User: The target is a putative CheW protein from Halanaerobiales: MQVSTEEKDVNLEARKQFVIFQLGEEEYGVSITNSKEIIKPTKITNVPNTPDYVLGVINLRGQIVPVVDLRKRFNIKGADTDKQRIITVEVKGNLIGLMVDGVNEVVWFEESKIESAPEVDTDIKQEYIAGIGKIDERLIVLIDLEKLLFEDKEIEASI

The starting minibinder has 63 residues: RNELDFDVILRDGRRLRAREFARELARYLPEFFDDVRDERERLRIARRGARIGAALWGWKLIQ

The two are predicted to dock like this:
């Protein structure tokens, strides 16, 4: 008789990991479960008939990957620097690049330490906020990528 | 299920058939098309572009 040694996935204290990045003077975060990689900006090819916050597309190992400039998406002032990065994310089966002013770190938040932000003054609409993470004196706005990128889209393109 | 028989409606209202759209996309994104001679593969690339545009910036993909 053989005794099973399979490990079952045990529900541990729920922790969420986020990539923390800079837009202007503020810090924002996106879930690592959506994040694939962080790359230096590469050639971005403009595509006509797109919103101002869509910079164009990049070629990521043969894949067409659109790049969204989060500063422009949120109307945040800032200047381009050598610290800019593209965070590639996958949301609803779409691989998308997010241009940010810089990537600071990757952190864990316990769900109990992620607060709702019902009346927080910020540069972005509350509907795009998944929560607020606090680390020491730093307030980090956690972004709901699905709402940010797809809120107003028709479902006709679904498969 | 002919995934390669599709139309795209651009933000300016023009409606392009799959081949027309692939030619338009190849002009703007030649690096994805220059080494691809097979028409079926070119249409697959174009359809992926159409899905991206429909998802993110208001193109409509009609099949």
């Amino acid at each position: 008789m053989q005794v099973s040694t399979e490990e079952k996935d045990v529900n541990l204290e729920a922790r969420k990991q986020f990539v923390i990045f800079q837009l202007g003077e503020e810090e924002y975060g996106v879930s690592i479960t959506n994040s694939k990689e962080i790359i230096k900006p590469t050639k971005i090819t403009n595509v006509p008939n797109t919103p101002d916050y869509v910079l164009g597309v990049i070629n990521l190992r043969g894949q067409i990957v659109p790049v969204v400039d989060l500063r422009k998406r949120f109307n945040i002032k800032g200047a381009d620097t050598d610290k800019q990065r593209i965070i590639t994310v996958e949301v609803k089966g779409n691989l998308i690049g997010l241009m940010v002013d810089g990537v600071n770190e990757v952190v864990w938040f316990e769900e109990s330490k992620i607060e709702s932000a019902p009346e927080v003054d910020t540069d972005i609409k509350q509907e795009y906020i998944a929560g607020i993470g606090k680390i020491d004196e730093r307030l980090i706005v956690l972004i709901d990528l699905e709402k940010l990128l797809f809120e107003d889209k028709e479902i006709e393109a679904s498969i | 299920r002919n995934e390669l028989d599709f139309d795209v409606i651009l933000r300016d209202g023009r409606r392009l058939r799959a081949r027309e759209f692939a030619r338009e996309l190849a002009r703007y994104l030649p690096e994805f098309f220059d080494d691809v001679r097979d028409e079926r593969e070119r249409l697959r690339i174009a359809r992926r572009g159409a899905r991206i545009g429909a998802a993110l910036w208001g193109w409509k993909l009609i099949q």

Where does it sit?

Advisor: It covers a target loop running from Thr45 to Pro51, neighbouring strand residues including Val57, Asn59, Ile64, Pro66 and Ile96, and nearby Phe150. The binder meets this largely nonpolar surface with two helices and several loops. All structures here are computed, as is every verdict on whether a mutation helps, harms or leaves binding alone; nothing is measured. Each step starts from the baseline, the best design so far.

User: Binder loop residue Arg11 rests against target Asn49, Thr50 and Pro51, while Asp12 grazes Asn49. What if both become Trp?

Advisor: The predicted loss is large, and no reliable bound arrangement emerges. Two bulky rings may be too much for this small polar turn, though their effects cannot be separated.

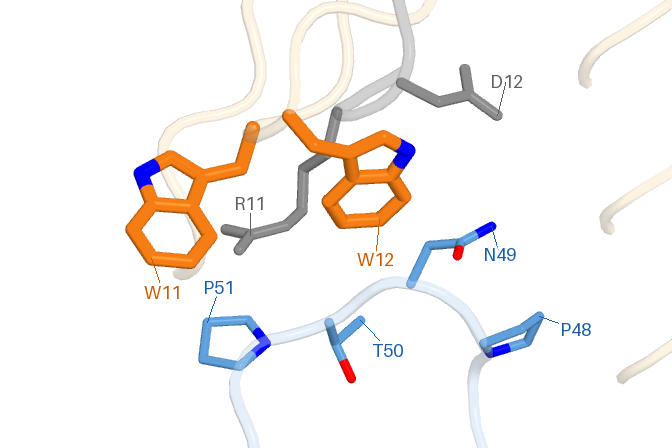
Arg11 to Trp and Asp12 to Trp near target Asn49, Thr50 and Pro51, with old side chains gray, new ones orange and target residues blue. Here and below, any dashes link polar atoms that lie close in one sampled model; some don't hold up in repeat predictions, and the text doesn't count them.

User: What about Asp12 to His, beside target Asn49, with Lys60 to Leu, at a strand position without lasting target contact?

Advisor: The pair comes out far behind in the prediction, and the binder's placement is uncertain. Both mutations remove a charge, but the sparse original contacts do not explain the result.

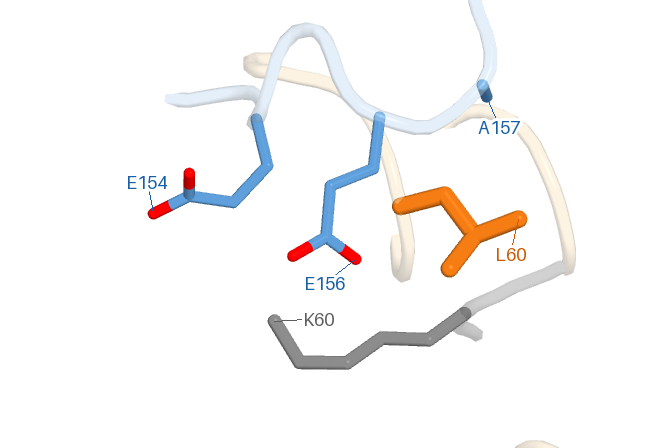
Lys60 to Leu, overlaid on the baseline's pose, near target Glu154, Glu156 and Ala157.

User: Binder Phe32 lies against target Asn59, Gly62, Gln63 and Ile64, and binder Leu56 against Pro66, Ile96 and Phe150. How do Phe32 to Leu and Leu56 to Phe fare?

Advisor: They are expected to reduce affinity sharply, and no dependable complex is modelled. Both positions stay hydrophobic, so shape probably matters: the loop may miss its ring, or the second helix may lack room for one.

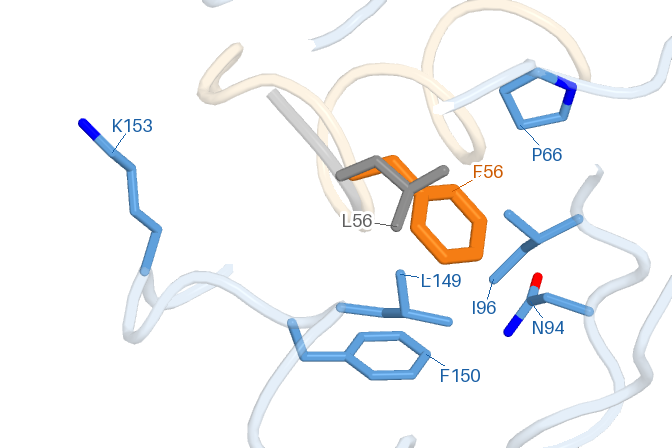
Leu56 to Phe among target Pro66, Ile96 and Phe150.

User: Next is Arg11 to Lys, along target Asn49 to Pro51, with Tyr28 to Trp, where the first helix touches target Pro48.

Advisor: The modelled interaction gets stronger, and this becomes the baseline. Trp28 reaches target Val47 as well as Pro48, while Lys11 keeps only Asn49. Binder Asp12 also settles against Asn49, and binder Trp57 against target Val47 and Val57. The broader ring at 28 plausibly buries more nonpolar surface, but this step does not isolate it.

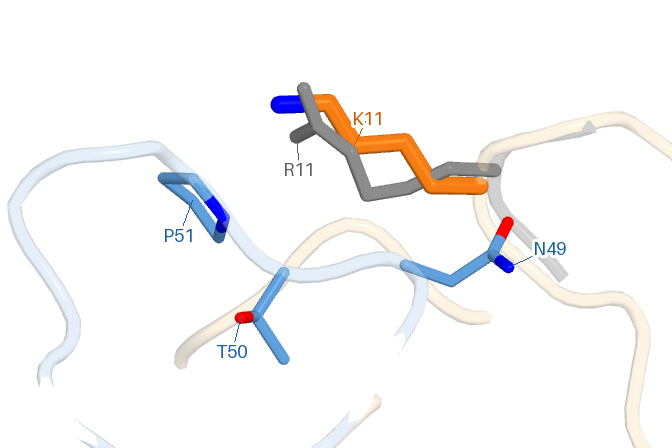
Arg11 to Lys beside target Asn49, Thr50 and Pro51.

User: In the binder's first strand, Leu10 touches target Asn49, while loop residue Glu31 hydrogen bonds to target Asn59. What do Leu10 to Phe and Glu31 to Leu do?

Advisor: They bring a large predicted loss, with no trustworthy pose. Leucine's side chain cannot make that hydrogen bond, which may contribute, as may crowding by Phe10.

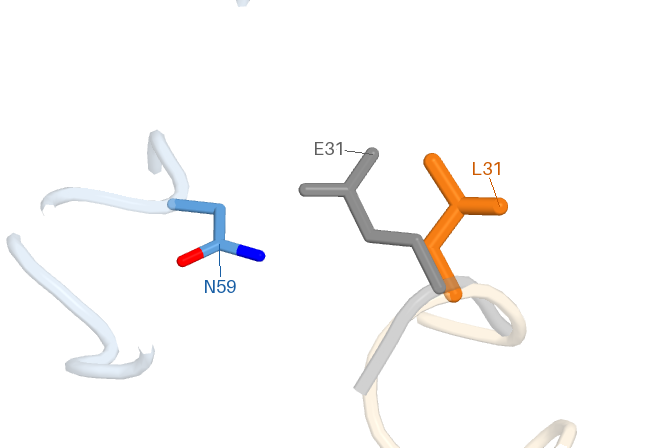
Glu31 to Leu next to target Asn59.

User: Suppose Trp28, on target Val47 and Pro48, returns to Tyr, and Glu31, bonded to target Asn59, goes to Gln.

Advisor: The modelled interface deteriorates badly. Tyr28 keeps only Pro48, and Gln31 bonds to target Thr45 instead of Asn59. Target Asn49 also loses its contact with binder Lys11 and its hydrogen bonds with Asp12. Either mutation might shift the binder enough to loosen that loop.

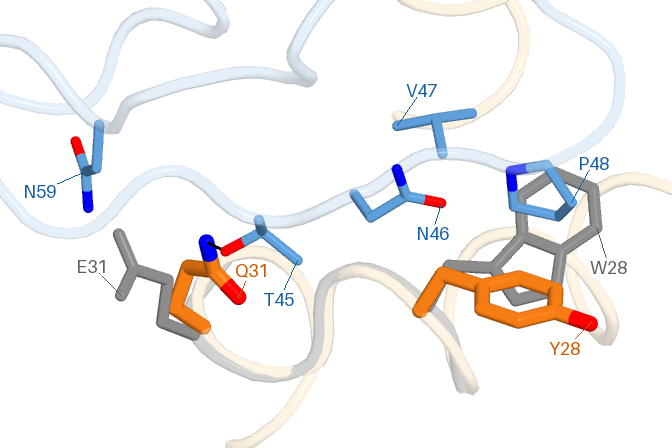
Trp28 to Tyr and Glu31 to Gln with target Thr45, Val47, Pro48 and Asn59.

User: And Trp28 to Met, over the same Val47 and Pro48, with Leu56 to Gln, on target Pro66, Ile96 and Phe150?

Advisor: Predicted binding is much weaker, and the binder finds no convincing placement. Methionine lacks the flat aromatic face, and glutamine puts an amide against a greasy patch, so either could be responsible.

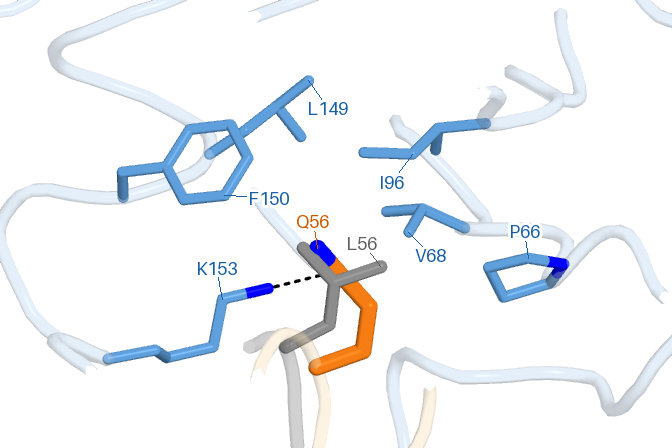
Leu56 to Gln facing target Pro66, Ile96 and Phe150.

User: Binder Lys11 touches only target Asn49, and Arg47 in the second helix has no stable target contact. What follows from Lys11 to Arg and Arg47 to Val?

Advisor: A predicted gain, so both are carried forward. Arg11 again spans target Asn49, Thr50 and Pro51, and its backbone hydrogen bonds to Asn49. The binder's Val47 makes no lasting contact. Arginine's wider coverage is the visible explanation, although an indirect effect of the valine remains possible.

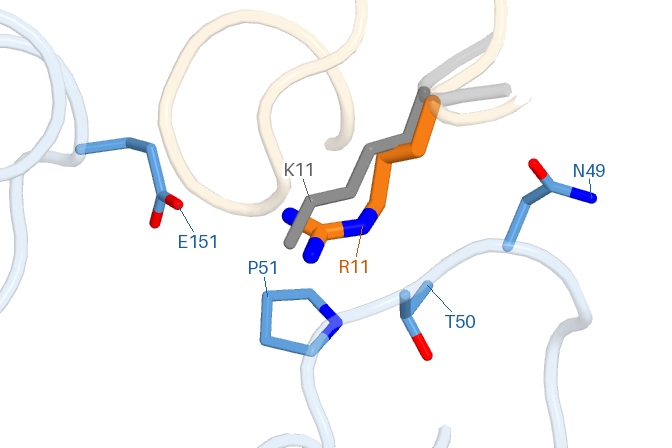
Lys11 to Arg along target Asn49, Thr50 and Pro51.

User: Trp57, in the binder's second helix, contacts target Val47, Thr50, Pro51, Val54, Val57 and Pro66. What about Trp57 to Phe alone?

Advisor: It comes out ahead in the prediction and joins the baseline. Phe57 retains Thr50, Val54 and Pro66, and binder Glu31 gains packing against target Asn59. The smaller ring touches less, but may let the surrounding interface seat more comfortably.

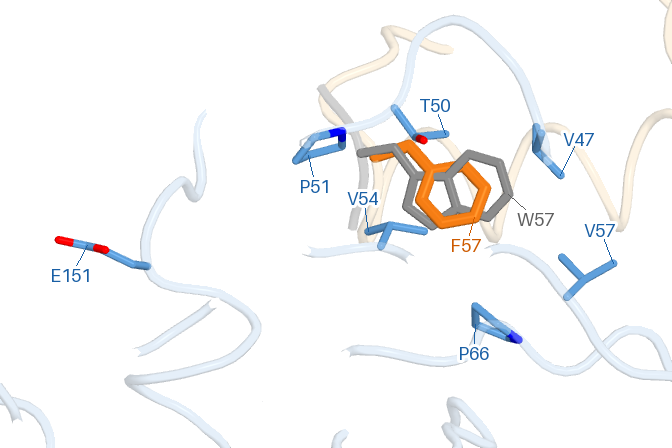
Trp57 to Phe amid target Val47, Thr50, Val54 and Pro66.

User: Binder Leu61, in the third strand, has no persistent target contact. Does Leu61 to Phe matter?

Advisor: Predicted binding is essentially unchanged, so the baseline keeps leucine. The ring does not engage the target either, which probably explains the indifference.

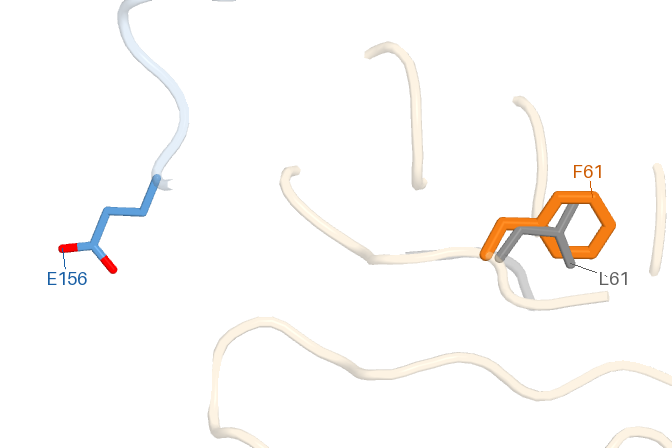
Leu61 to Phe with target Glu156.

User: Binder Phe32 now sits on target Asn59, Gln63 and Ile64. What happens with Phe32 to Asn?

Advisor: The modelled interaction gets weaker. Asn32 holds only Ile64, binder Glu31 loses its packing on Asn59, and binder Arg11 and Asp12 lose hydrogen bonding to target Asn49. A short polar side chain apparently cannot replace a ring that covers this surface and may steady the whole pose.

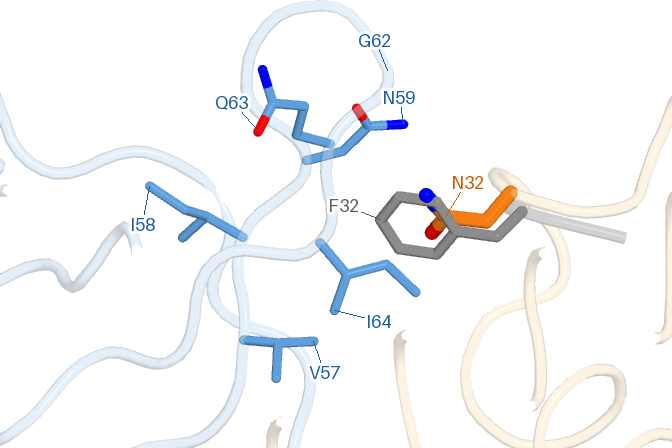
Phe32 to Asn against target Asn59, Gln63 and Ile64.

User: In the second helix, Ile52 meets target Ile64 and Pro66, and Phe57 meets Thr50, Val54 and Pro66. How about Ile52 to Thr with Phe57 to Leu?

Advisor: That step is expected to reduce affinity greatly. Leu57 keeps the same partners, but Thr52 lets go of Ile64. Binder Arg11 and Asp12 lose their hydrogen bonds to target Asn49, though Phe32 picks up target Gly62. Shrinking both side chains probably leaves the hydrophobic centre underfilled.

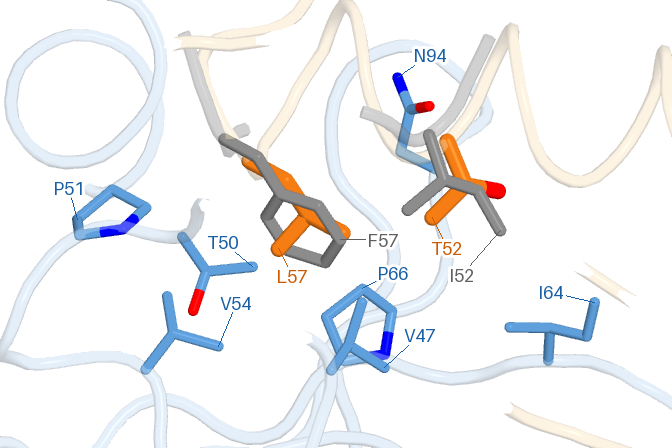
Ile52 to Thr and Phe57 to Leu near target Thr50, Val54, Ile64 and Pro66.

User: Binder loop residue Leu29 nestles against target Thr45, Val57 and Ile64, while strand residue Ile62 has no regular target partner. What of Leu29 to Val and Ile62 to Ala?

Advisor: There is a predicted loss. Val29 reaches only Thr45, and binder Glu31 leaves target Asn59 to bond with Thr45, while Leu56 adds target Leu149. Valine seems too short to reach the strands, although Ala62 could also affect the binder's fold.

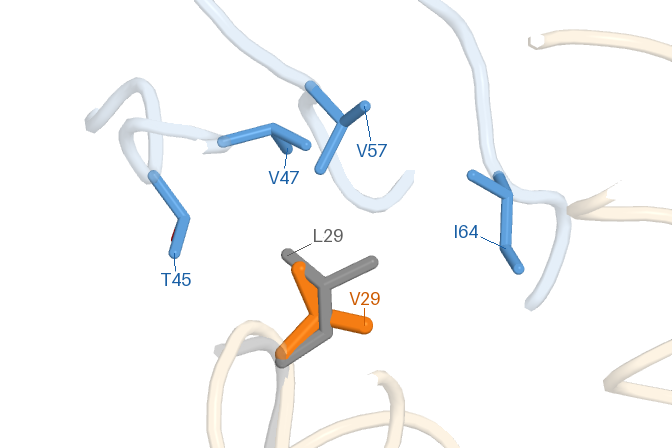
Leu29 to Val by target Thr45, Val57 and Ile64.

User: Binder Arg11 lies along target Asn49 to Pro51. Trp59, in a binder loop, touches target Val47 and bonds to the Asn49 backbone. What about Arg11 to Ser and Trp59 to Phe?

Advisor: The modelled interface deteriorates markedly. Ser11 bonds to the Asn49 backbone but gives up Thr50 and Pro51, and Phe59 merely brushes Pro48 and Asn49. Binder Asp12 loses its backbone bond to Asn49, though Phe57 gains target Val47. Phenylalanine lacks tryptophan's ring NH and serine lacks arginine's reach, so both may loosen the hold on this loop.

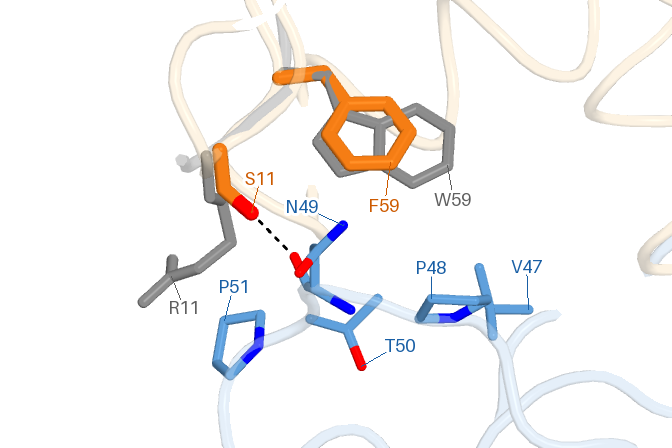
Arg11 to Ser and Trp59 to Phe around target Val47 through Pro51.

User: Returning to the contact with target Thr45, Val57 and Ile64, what does Leu29 to Phe do alone?

Advisor: It falls far behind in the prediction. Phe29 trades target Ile64 for Val47, and binder Leu56 adds Leu149. Meanwhile binder Glu31 parts from target Asn59, and Asp12 loses a hydrogen bond to Asn49. Taken with the valine variant, this suggests a space sized for leucine, where a misfit displaces nearby polar contacts.

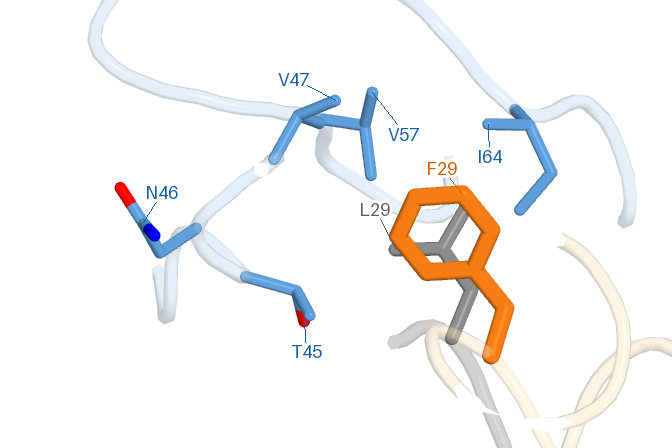
Leu29 to Phe among target Thr45, Val47, Val57 and Ile64.

User: Ala55, in the second helix, only skims target Asn94, Leu149 and Phe150. And Ala55 to Leu?

Advisor: Expected affinity stays about level, and the baseline keeps alanine. Leu55 leans on Phe150 and binder Leu56 reaches Leu149, so there seems to be room here, but little reward for filling it.

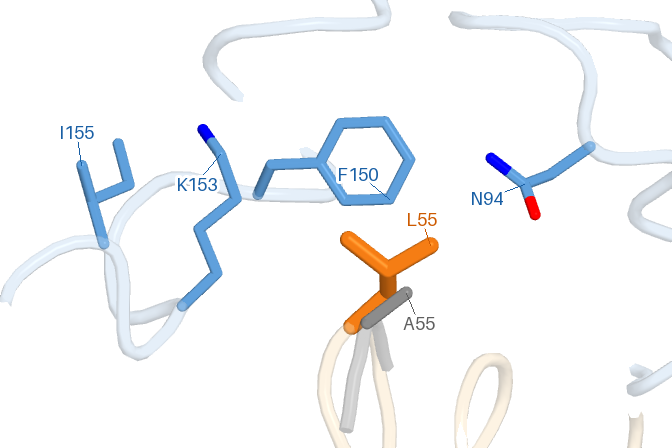
Ala55 to Leu near target Asn94 and Phe150.

User: What if Ala55 to Leu comes with Glu31 to Arg, at the position bonded to target Asn59?

Advisor: The modelled interaction gets much weaker. Arg31 finds no lasting partner and binder Ile52 slips off target Ile64, while Leu55 and Leu56 make the same additions as before. Since Leu55 alone is neutral, Arg31 is the likely cause, perhaps because a long, positive hydrogen bond donor cannot stand in for an acceptor.

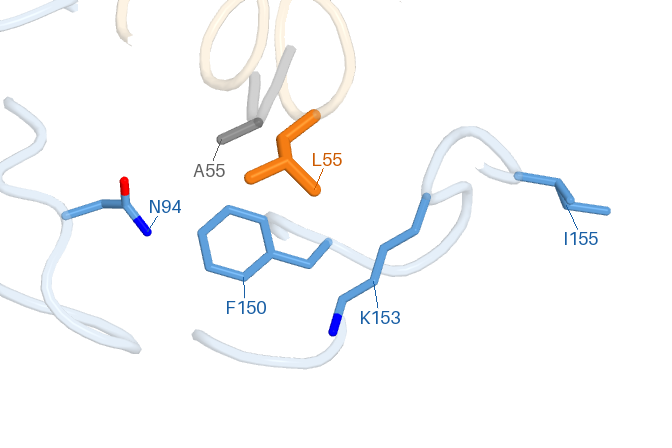
Ala55 to Leu in the paired variant, with target Asn94, Phe150 and Ile155.

User: Next come Trp59 to Ser, replacing the ring on target Val47 and the Asn49 backbone, and Ile62 to Tyr, at a position without steady contact.

Advisor: The predicted loss is large, and the binder cannot be placed with confidence. Losing tryptophan's packing and hydrogen bond would fit the Phe59 result, but neither step changes position 59 alone.

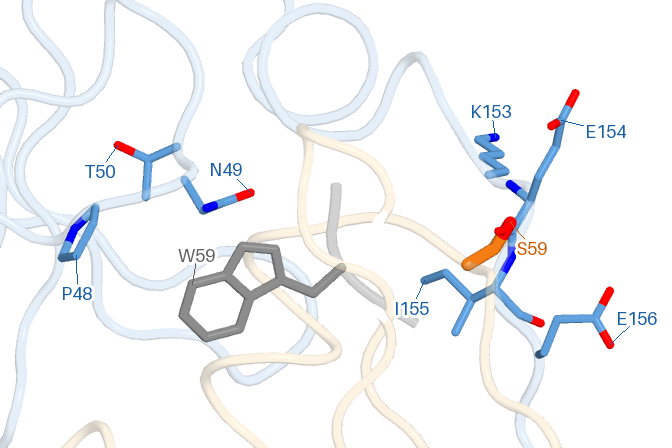
Trp59 to Ser, overlaid on the baseline's pose, near target Pro48, Asn49 and Thr50.

User: Binder Phe32 covers target Asn59, Gln63 and Ile64, and binder Ile52 touches Ile64 and Pro66. How do Phe32 to Pro and Ile52 to His fare?

Advisor: They are expected to reduce affinity substantially. Pro32 keeps only Ile64, while His52 touches Pro66 and target Asn94 but leaves Ile64. Binder Arg11 and Asp12 again lose hydrogen bonding to target Asn49. Thinner nonpolar cover around Ile64 is a plausible reason, and proline may also distort the binder's loop.

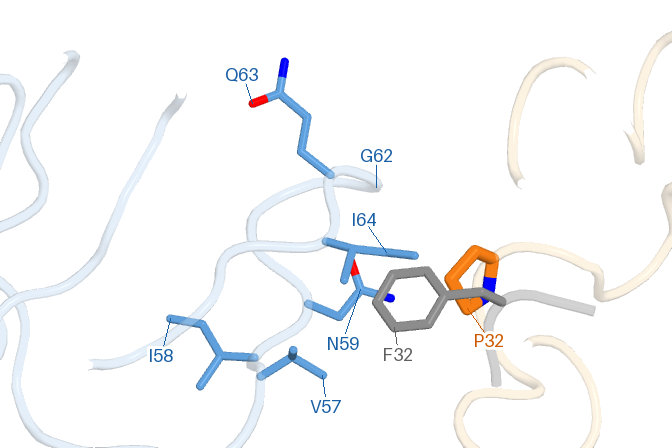
Phe32 to Pro beside target Asn59, Gln63 and Ile64.

User: Which design is best overall?

Advisor: The baseline carrying Tyr28 to Trp, Arg47 to Val and Trp57 to Phe, with Arg11 restored. It comes out far ahead of the start in the prediction, with a confidently modelled interface.

Its sequence is: RNELDFDVILRDGRRLRAREFARELARWLPEFFDDVRDERERLRIAVRGARIGAALFGWKLIQ

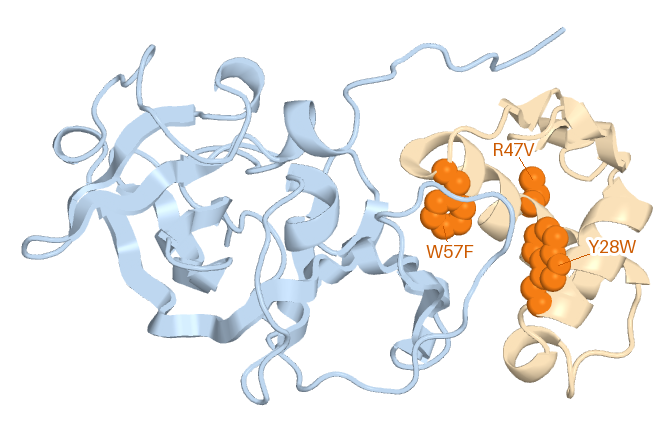
The final complex, with the target pale blue, the binder pale orange and side chains that differ from the start as orange spheres.

User: So what does this target want from a binder?

Advisor: The predictions favor a closely fitted hydrophobic centre: binder Trp28 on target Val47 and Pro48, Leu29 on Val57 and Ile64, Phe32 and Ile52 around Ile64, Leu56 on Ile96 and Phe150, and Phe57 on Val54 and Pro66. On its flanks they favor polar anchors, with binder Arg11, Asp12 and Trp59 hydrogen bonding to target Asn49, and an acidic Glu31 meeting target Asn59.

The evidence is cleanest for Leu29, Glu31, Phe32 and Phe57; the other preferences rest on paired mutations. Binder positions 55 and 61 accept larger side chains without predicted benefit.

The predictions argue against polar or undersized residues in the centre, reversing the charge at 31, and disturbing the hold on Asn49. They also discourage bulk for its own sake, favoring leucine over phenylalanine at 29 and phenylalanine over tryptophan at 57.